The target is a DUF234 domain-containing protein from Enterococcus cecorum.

Target sequence: MGSIFEKICTEYLWERLLQNDLSFSFLDLASWWGKNPQTKKQEGIDIMGTFGHTSVFGECKWKNELVDTPVLDQLIHRSQMFPYVDNHYFLFSKTGFTLACQERAEQLDNVELVTLLIFLRICLKFNFAKSCLLC

Starting nanobody binder (both chains numbered sequentially): QVQLVESGGGLVQPGGSLRLSCAASGITGRPRSRGWYRQAPGKQRELVARSFSLFKIKYADSVKGRFTISRDNDKSTVYLQMNSLKPEDTAVYYCNIKLKDYDNPEEYDSWGQGTQVTVSS

Predicted structure:
Amino acid sequence: MGSIFEKICTEYLWERLLQNDLSFSFLDLASWWGKNPQTKKQEGIDIMGTFGHTSVFGECKWKNELVDTPVLDQLIHRSQMFPYVDNHYFLFSKTGFTLACQERAEQLDNVELVTLLIFLRICLKFNFAKSCLLC
Amino acid sequence: QVQLVESGGGLVQPGGSLRLSCAASGITGRPRSRGWYRQAPGKQRELVARSFSLFKIKYADSVKGRFTISRDNDKSTVYLQMNSLKPEDTAVYYCNIKLKDYDNPEEYDSWGQGTQVTVSS
């Protein structure tokens, strides 16, 4: 289910871009794997996209536990391996986020937290918008 | 050449409602955020509401639960619905758009001329 969830999260970001809802752009979205030169460990980024000086980094968590601040901080830390200066972060969760994670993300202008429920609301809203355009 | 035109201000009694609109033209990049600020006489301009995306919005504590920012995605219009207005909300309200050119890492602000909101009995 994890790789299927990553594909769904990737499609979510494409839909947000197509609906002109994001404050940034990207040319493609792909996973990244490599050795972190500072930690000397194999690390991964579930979703990565770039355009010019801008990048987006996504972490997709398909588990029954609420996602907490260390996941966000790790994603931000991993992004520092790259030379981009305008970074945007998305955390995707099956079950949601702790209050602490929500509060930390709210203090940051470039972080969005997305739950499965938010996926459904976006699908309904965009479906309604497309229905209105077709009407 | 971005131009922002606010409308919807006026005089209203305490407890009343107003809806501000900000029409934008000449936008060439992708807006980073859209928002409303206000400035009362003798005070500094302060944030009221700012939207980075549909799901990423900041409100000043003094307006949470009473004010709602919204936008029309394909018309470059941003709104501020102001409910349960108080005399303390009296100010000139300014529309702001923060922009980024695609090939330039720097951001810049564009401001409207402002619209007066007066809440008095």
């Amino acid at each position: 289910m994890g790789s299927i969830f990553e594909k769904i999260c990737t499609e979510y970001l494409w839909e947000r871009l197509l609906q002109n809802d994001l404050s940034f752009s990207f040319l493609d979205l792909a996973s990244w794997w490599g050795k972190n030169p500072q930690t000397k460990k194999q690390e991964g980024i579930d979703i990565m996209g770039t355009f010019g000086h801008t990048s987006v980094f996504g972490e997709c968590k398909w588990k029954n536990e609420l996602v907490d601040t260390p996941v966000l901080d790790q994603l931000i830390h991993r992004s520092q391996m790259f030379p981009y200066v305008d970074n945007h972060y998305f955390l995707f969760s099956k079950t949601g986020f702790t209050l602490a994670c929500q509060e930390r993300a709210e203090q940051l202008d470039n972080v969005e937290l997305v739950t499965l429920l938010i996926f459904l609301r976006i699908c309904l809203k965009f479906n309604f918008a497309k229905s209105c355009l077709l009407c | 050449q971005v131009q922002l035109v606010e409308s919807g201000g006026g005089l209203v009694q305490p407890g009343g409602s107003l809806r501000l609109s900000c029409a934008a033209s000449g936008i060439t990049g992708r807006p980073r955020s859209r928002g409303w600020y206000r400035q009362a006489p003798g005070k500094q301009r302060e944030l009221v509401a700012r939207s980075f995306s549909l799901f990423k919005i900041k409100y000043a504590d003094s307006v949470k639960g009473r004010f709602t920012i919204s936008r029309d995605n394909d018309k470059s219009t941003v709104y501020l619905q102001m409910n349960s207005l108080k005399p303390e909300d009296t100010a000139v309200y300014y529309c702001n758009i923060k922009l980024k050119d695609y090939d330039n890492p720097e951001e810049y602000d564009s401001w409207g001329q402002g619209t007066q909101v007066t809440v008095s009995s």

Every structure and binding outcome here comes from prediction, and none from measurement.

The first variant carries Lys100→Phe in the binder's CDR3, where the lysine packs against target Asp86. It is predicted to bind better and becomes the template. Phe100 keeps that packing, while binder Pro105 gains contact with target Val85 and binder Tyr102 loses target Phe51. A broad, rigid ring may suit this surface better than a flexible chain.

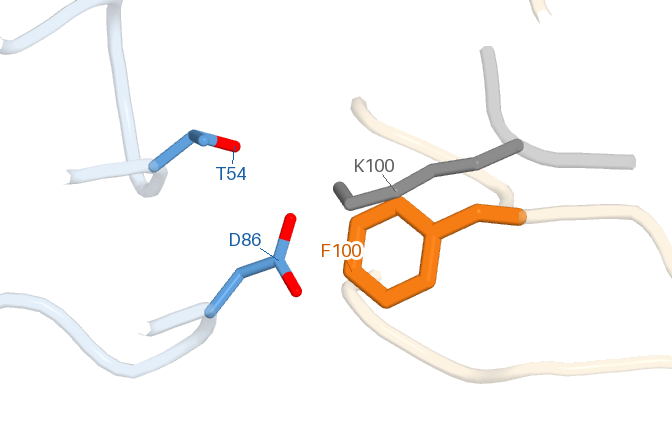
Lys100→Phe beside target Thr54 and Asp86, with the old side chain gray, the new one orange and target residues blue. Throughout, dashed lines are the polar contacts of just the one model drawn; the text follows the consensus of the predictions, so the two can differ.

Phe100→Asn and Pro105→Glu replace CDR3 residues that rest on target Asp86 and on target His53 and Val85, respectively. In silico, the pair looks like a downgrade. Asn100 only grazes Asp86, Glu105 finds no stable partner, and binder Arg50 loses its salt bridge to target Asp109. Binder Tyr102 picks up Asp86, apparently too little to offset the lost nonpolar packing.

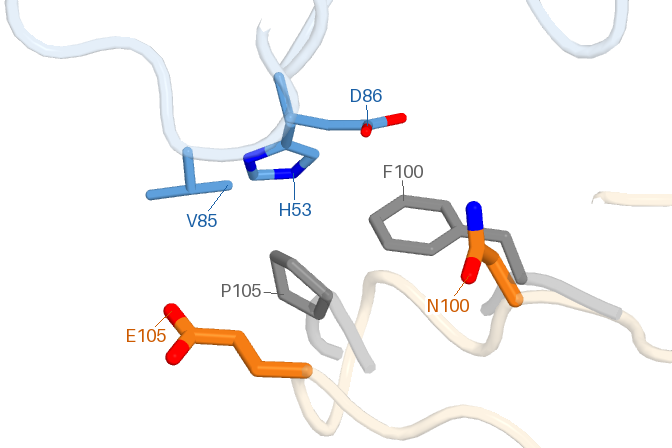
Pro105→Glu and Phe100→Asn with target His53, Val85 and Asp86.

Lys56→Leu is paired with Phe100→His. In CDR2, Lys56 hydrogen-bonds to the backbone of target Ala105, Leu108 and Val111, while Phe100 lies against target Asp86. Predicted binding is much weaker, and no reliable pose emerges. Leucine cannot donate the lysine's hydrogen bonds, a plausible cause, although the histidine may contribute.

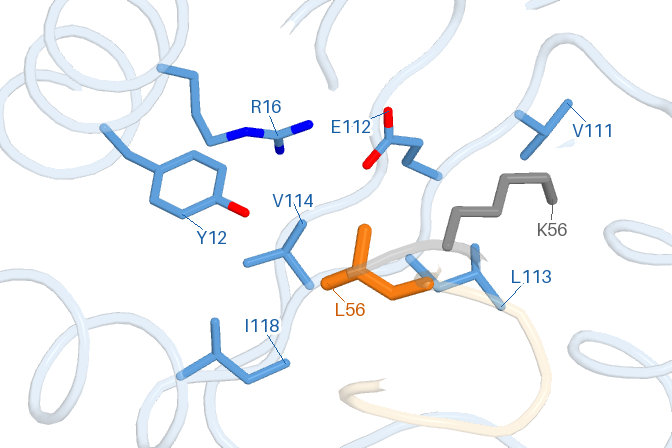
Lys56→Leu near target Arg16, Val111 and Glu112.

When Arg50→Tyr replaces the CDR2 arginine that forms a salt bridge with target Asp109, predicted binding falls sharply. The binder can no longer be placed with confidence, suggesting that this aspartate needs a positively charged partner.

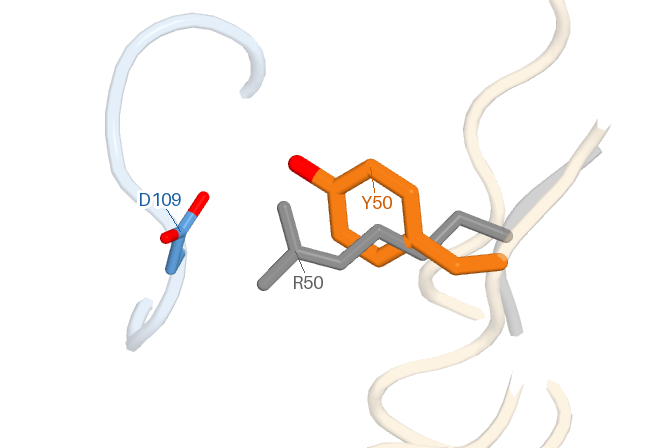
Arg50→Tyr with target Asp109.

Pro31→Thr changes a CDR1 residue that brushes target Ser23, and Ser53→Arg a CDR2 residue hydrogen-bonded to target Arg16 and Glu112. This variant is predicted to bind far worse and is dropped. Its pose is uncertain. A bulky cation beside Arg16 could cause crowding and repulsion, but the two mutations are not separated.

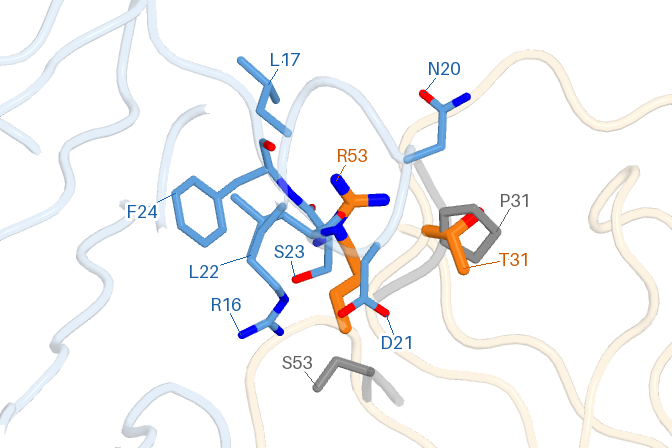
Ser53→Arg and Pro31→Thr laid onto the template's pose, near target Arg16, Asp21 and Ser23.

Lys58→Arg accompanies Phe100→Leu. In the template, Lys58 of CDR2 makes only glancing contact with target Glu106, and Phe100 packs on target Asp86. The computed result is a major downgrade. Arg58 gains a salt bridge to target Asp109, but Leu100 has no persistent contact. Losing the ring may outweigh the new ion pair, though either mutation could be responsible.

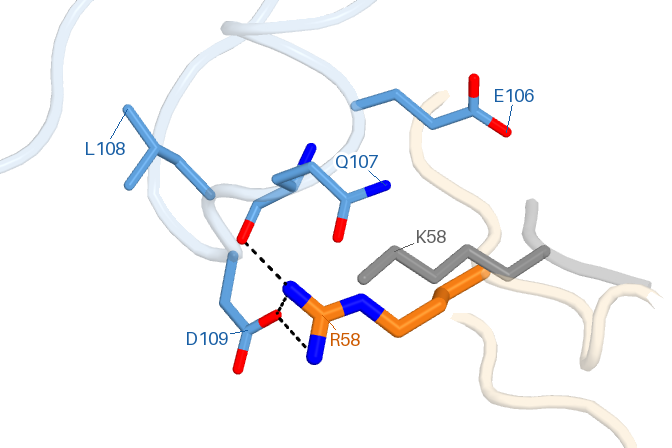
Lys58→Arg near target Glu106 and Asp109.

Phe52→Val and Tyr102→Pro remove two aromatics, one in CDR2 packing on target Asp109 and one in CDR3 skimming target Ser23, Phe24, His53 and Thr54. Predicted binding improves, and both mutations enter the template. Val52 still meets Asp109, Pro102 lightly touches His53, and binder Arg30 and Lys75 gain packing on target Asn20. Less bulk or a stiffer CDR3 may help the binder settle, but neither mutation can be credited alone.

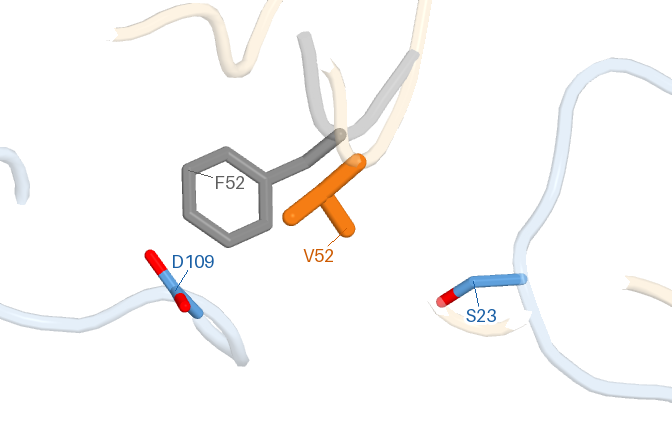
Phe52→Val with target Ser23 and Asp109.

When Val52→Tyr and Phe100→Arg replace the residues packing on target Asp109 and Asp86, respectively, predicted binding is greatly weakened. Tyr52 hydrogen-bonds to Asp109 and Arg100 forms a salt bridge with Asp86, yet binder Arg50 loses its own bridge to Asp109. The tyrosine may displace a more valuable partner.

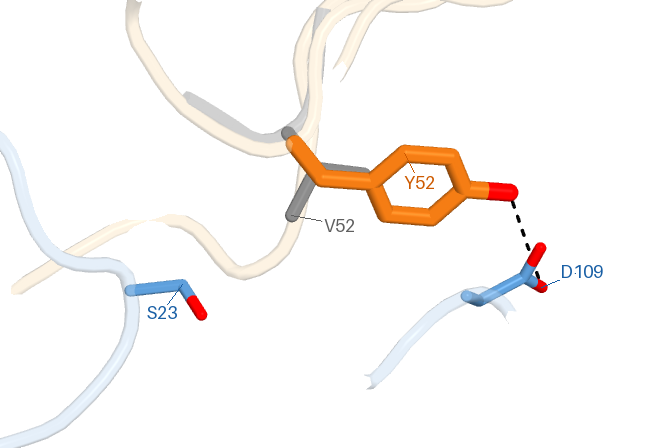
Val52→Tyr with target Ser23 and Asp109.

The next variant combines Pro31→Asn, at the slight contact with target Ser23, and Arg50→Tyr, at the salt bridge with target Asp109. It is expected to bind much worse. Tyr50 packs against and hydrogen-bonds to Asp109, but the pose shifts and binder Arg30 loses contacts with target Leu17 and Asn20. As with Arg50→Tyr alone, a neutral side chain seems a poor substitute for the charge.

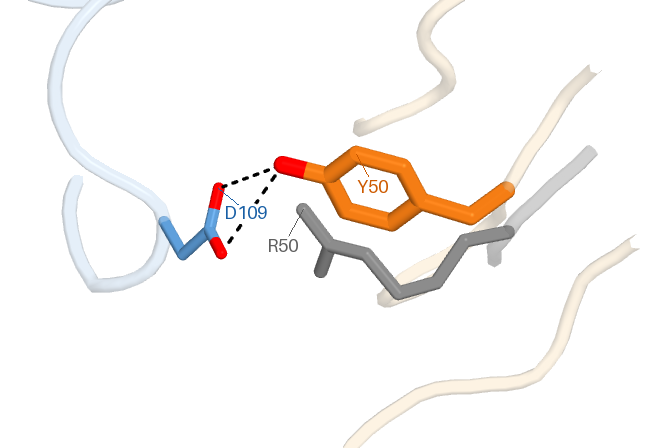
Arg50→Tyr next to target Asp109.

Phe100→Arg is now examined alone, replacing the ring that lies on target Asp86. In silico, it looks like a downgrade. Arg100 keeps the packing and adds a salt bridge, but binder Pro105 loses target His53. Like the original lysine, arginine does worse than phenylalanine, so shape probably matters more than charge here. The steeper loss in the earlier pair suggests that Tyr52 carried its own cost.

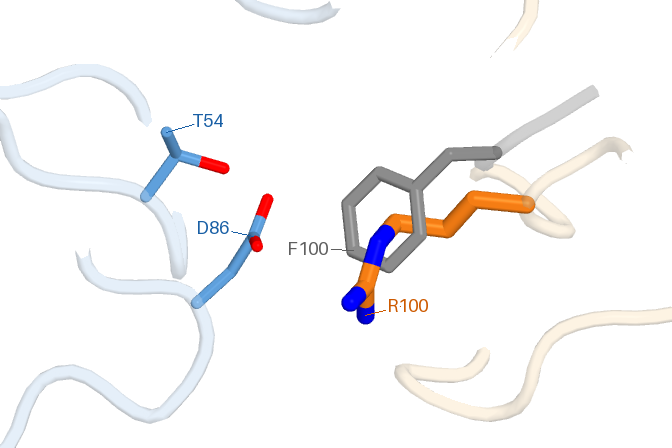
Phe100→Arg with target Thr54 and Asp86.

Arg30→Pro replaces a CDR1 residue that hydrogen-bonds to target Leu17, Asn20 and Ser25 and also packs on Ser23 and Phe24. The predicted binding is unchanged, and the template stays. Pro30 retains only the Ser23 and Phe24 packing, while binder Pro102 gains a backbone hydrogen bond to target His53. The arginine's hydrogen bonds may be worth little, or loop rigidity may compensate.

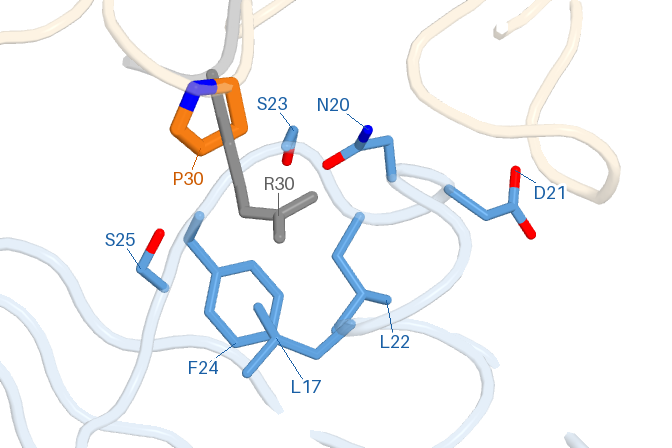
Arg30→Pro near target Leu17, Asn20, Ser23, Phe24 and Ser25.

When Pro105→Val is introduced where CDR3 rests on target His53 and Val85, modelled binding remains about the same, and proline is retained. Valine meets the same two residues, so a compact nonpolar side chain appears sufficient.

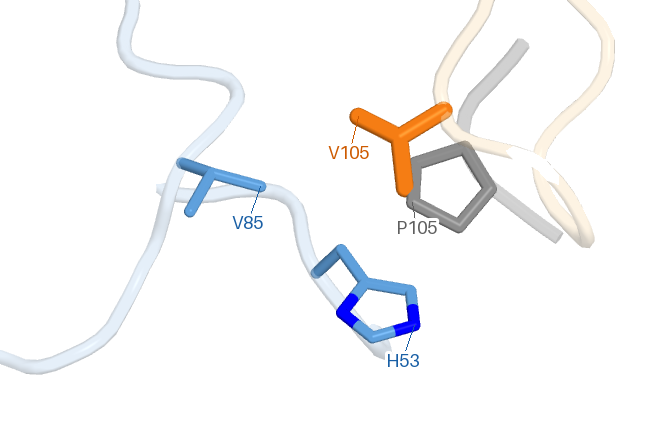
Pro105→Val with target His53 and Val85.

Arg30→Pro returns with Leu54→Ser. Arg30 contacts target Leu17, Asn20 and Ser23 through Ser25, while Leu54 in CDR2 packs on target Asp21 and Phe126 and hydrogen-bonds to Asp21 through its backbone. The variant is predicted to bind better and becomes the template. Ser54 keeps the backbone bond and adds a side-chain bond to Asp21, and binder framework Arg71 reaches the backbone of target Asn20. Since Pro30 alone was neutral, the gain probably comes from giving the aspartate a hydroxyl partner.

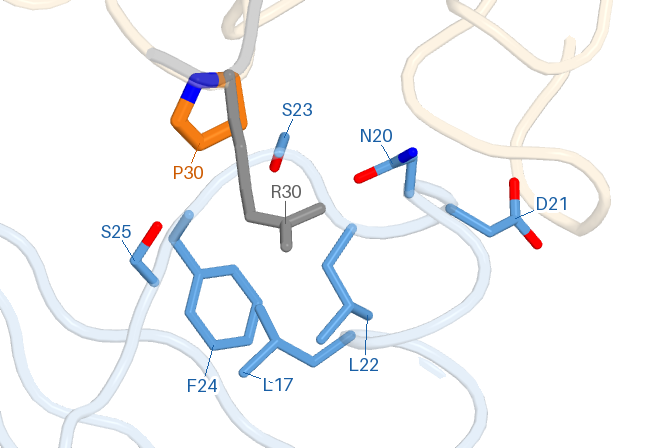
Arg30→Pro near target Asn20, Asp21, Ser23 and Phe24.

Arg32→Lys is combined with Ser53→Val. In CDR1, Arg32 forms a salt bridge with target Asp86 and hydrogen-bonds to target His88 and the Ser23 backbone, while Ser53 bonds to target Arg16 and Glu112. Computationally, this is a severe downgrade, without a dependable pose. Lysine keeps the charge but lacks arginine's spread of donors, and valine has no hydroxyl, so either could break a polar network.

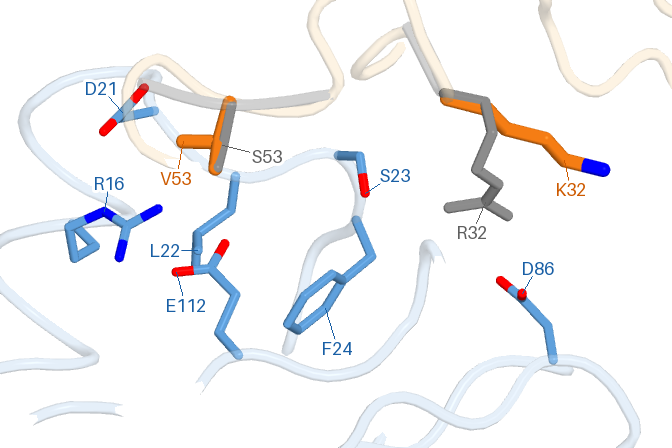
Ser53→Val and Arg32→Lys laid onto the template's pose, near target Arg16, Ser23, Asp86 and Glu112.

Leu99→Arg alters a CDR3 residue with no lasting target contact. Predicted binding is much weaker. Arg99 does not engage the target either, but binder Arg32 loses its hydrogen bonds to target Ser23 and His88, and binder Pro30 loses target Phe24. The effect appears indirect, perhaps because the leucine supports the binding loops.

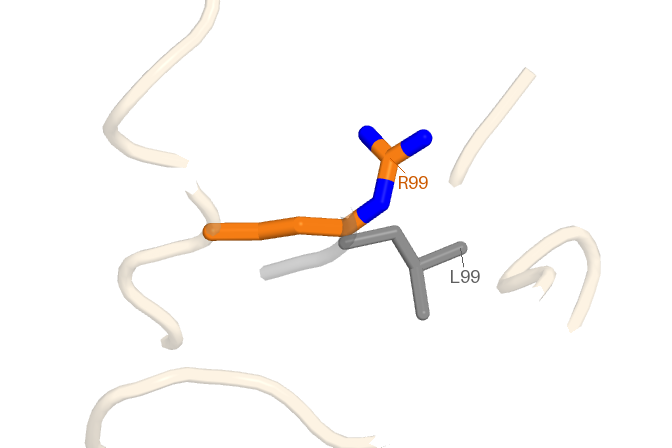
Leu99→Arg, with no target residue close enough to draw.

When Arg32→Glu reverses the charge of the residue bound to target Ser23, Asp86 and His88, predicted binding drops steeply. The binder adopts a different pose, with Glu32 against target Tyr84. Repulsion from Asp86 and the loss of arginine's hydrogen bonds are the likely causes.

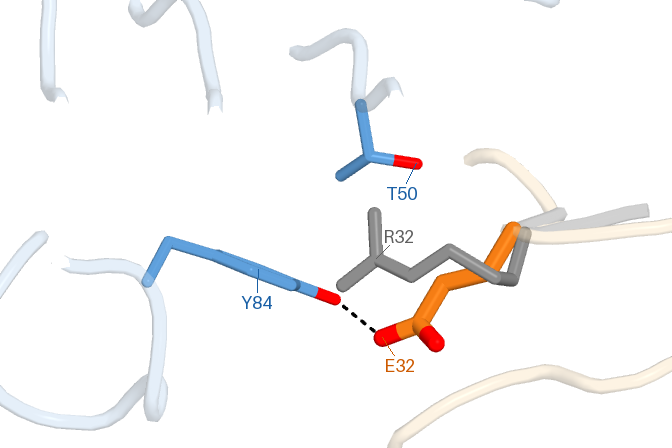
Arg32→Glu near target Thr50 and Tyr84, with the old binder laid onto the new pose.

The best design carries Arg30→Pro, Phe52→Val, Leu54→Ser, Lys100→Phe and Tyr102→Pro. It is predicted to bind far better than the starting nanobody, with a confidently modelled interface.

Final sequence: QVQLVESGGGLVQPGGSLRLSCAASGITGPPRSRGWYRQAPGKQRELVARSVSSFKIKYADSVKGRFTISRDNDKSTVYLQMNSLKPEDTAVYYCNIKLFDPDNPEEYDSWGQGTQVTVSS

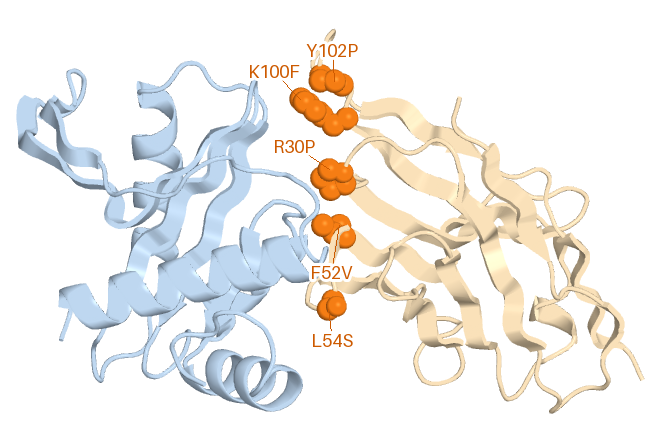
The final complex, with the target pale blue, the binder pale orange and side chains that differ from the start as orange spheres.

The predictions favor a binder that pairs with three target aspartates: Arg32 with Asp86, Arg50 with Asp109, and Ser54 with Asp21, which also meets binder Arg71. They also support keeping binder Lys56 against the target backbone at Ala105, Leu108 and Val111, and the small hydroxyl side chain of binder Ser53 at target Arg16 and Glu112, although these two were changed only alongside other mutations.

Around these polar contacts, the predictions favor phenylalanine at binder position 100, a compact residue such as valine at 52, and proline or valine at 105. Proline is accommodated at binder positions 30 and 102. Binder Phe55 packs on target Arg16, Ile118 and Ile122 but was never varied. The models argue against removing the charge at binder position 50, reversing it at 32, or placing arginine at 99. They also caution against adding a salt bridge at the expense of existing packing or pairing.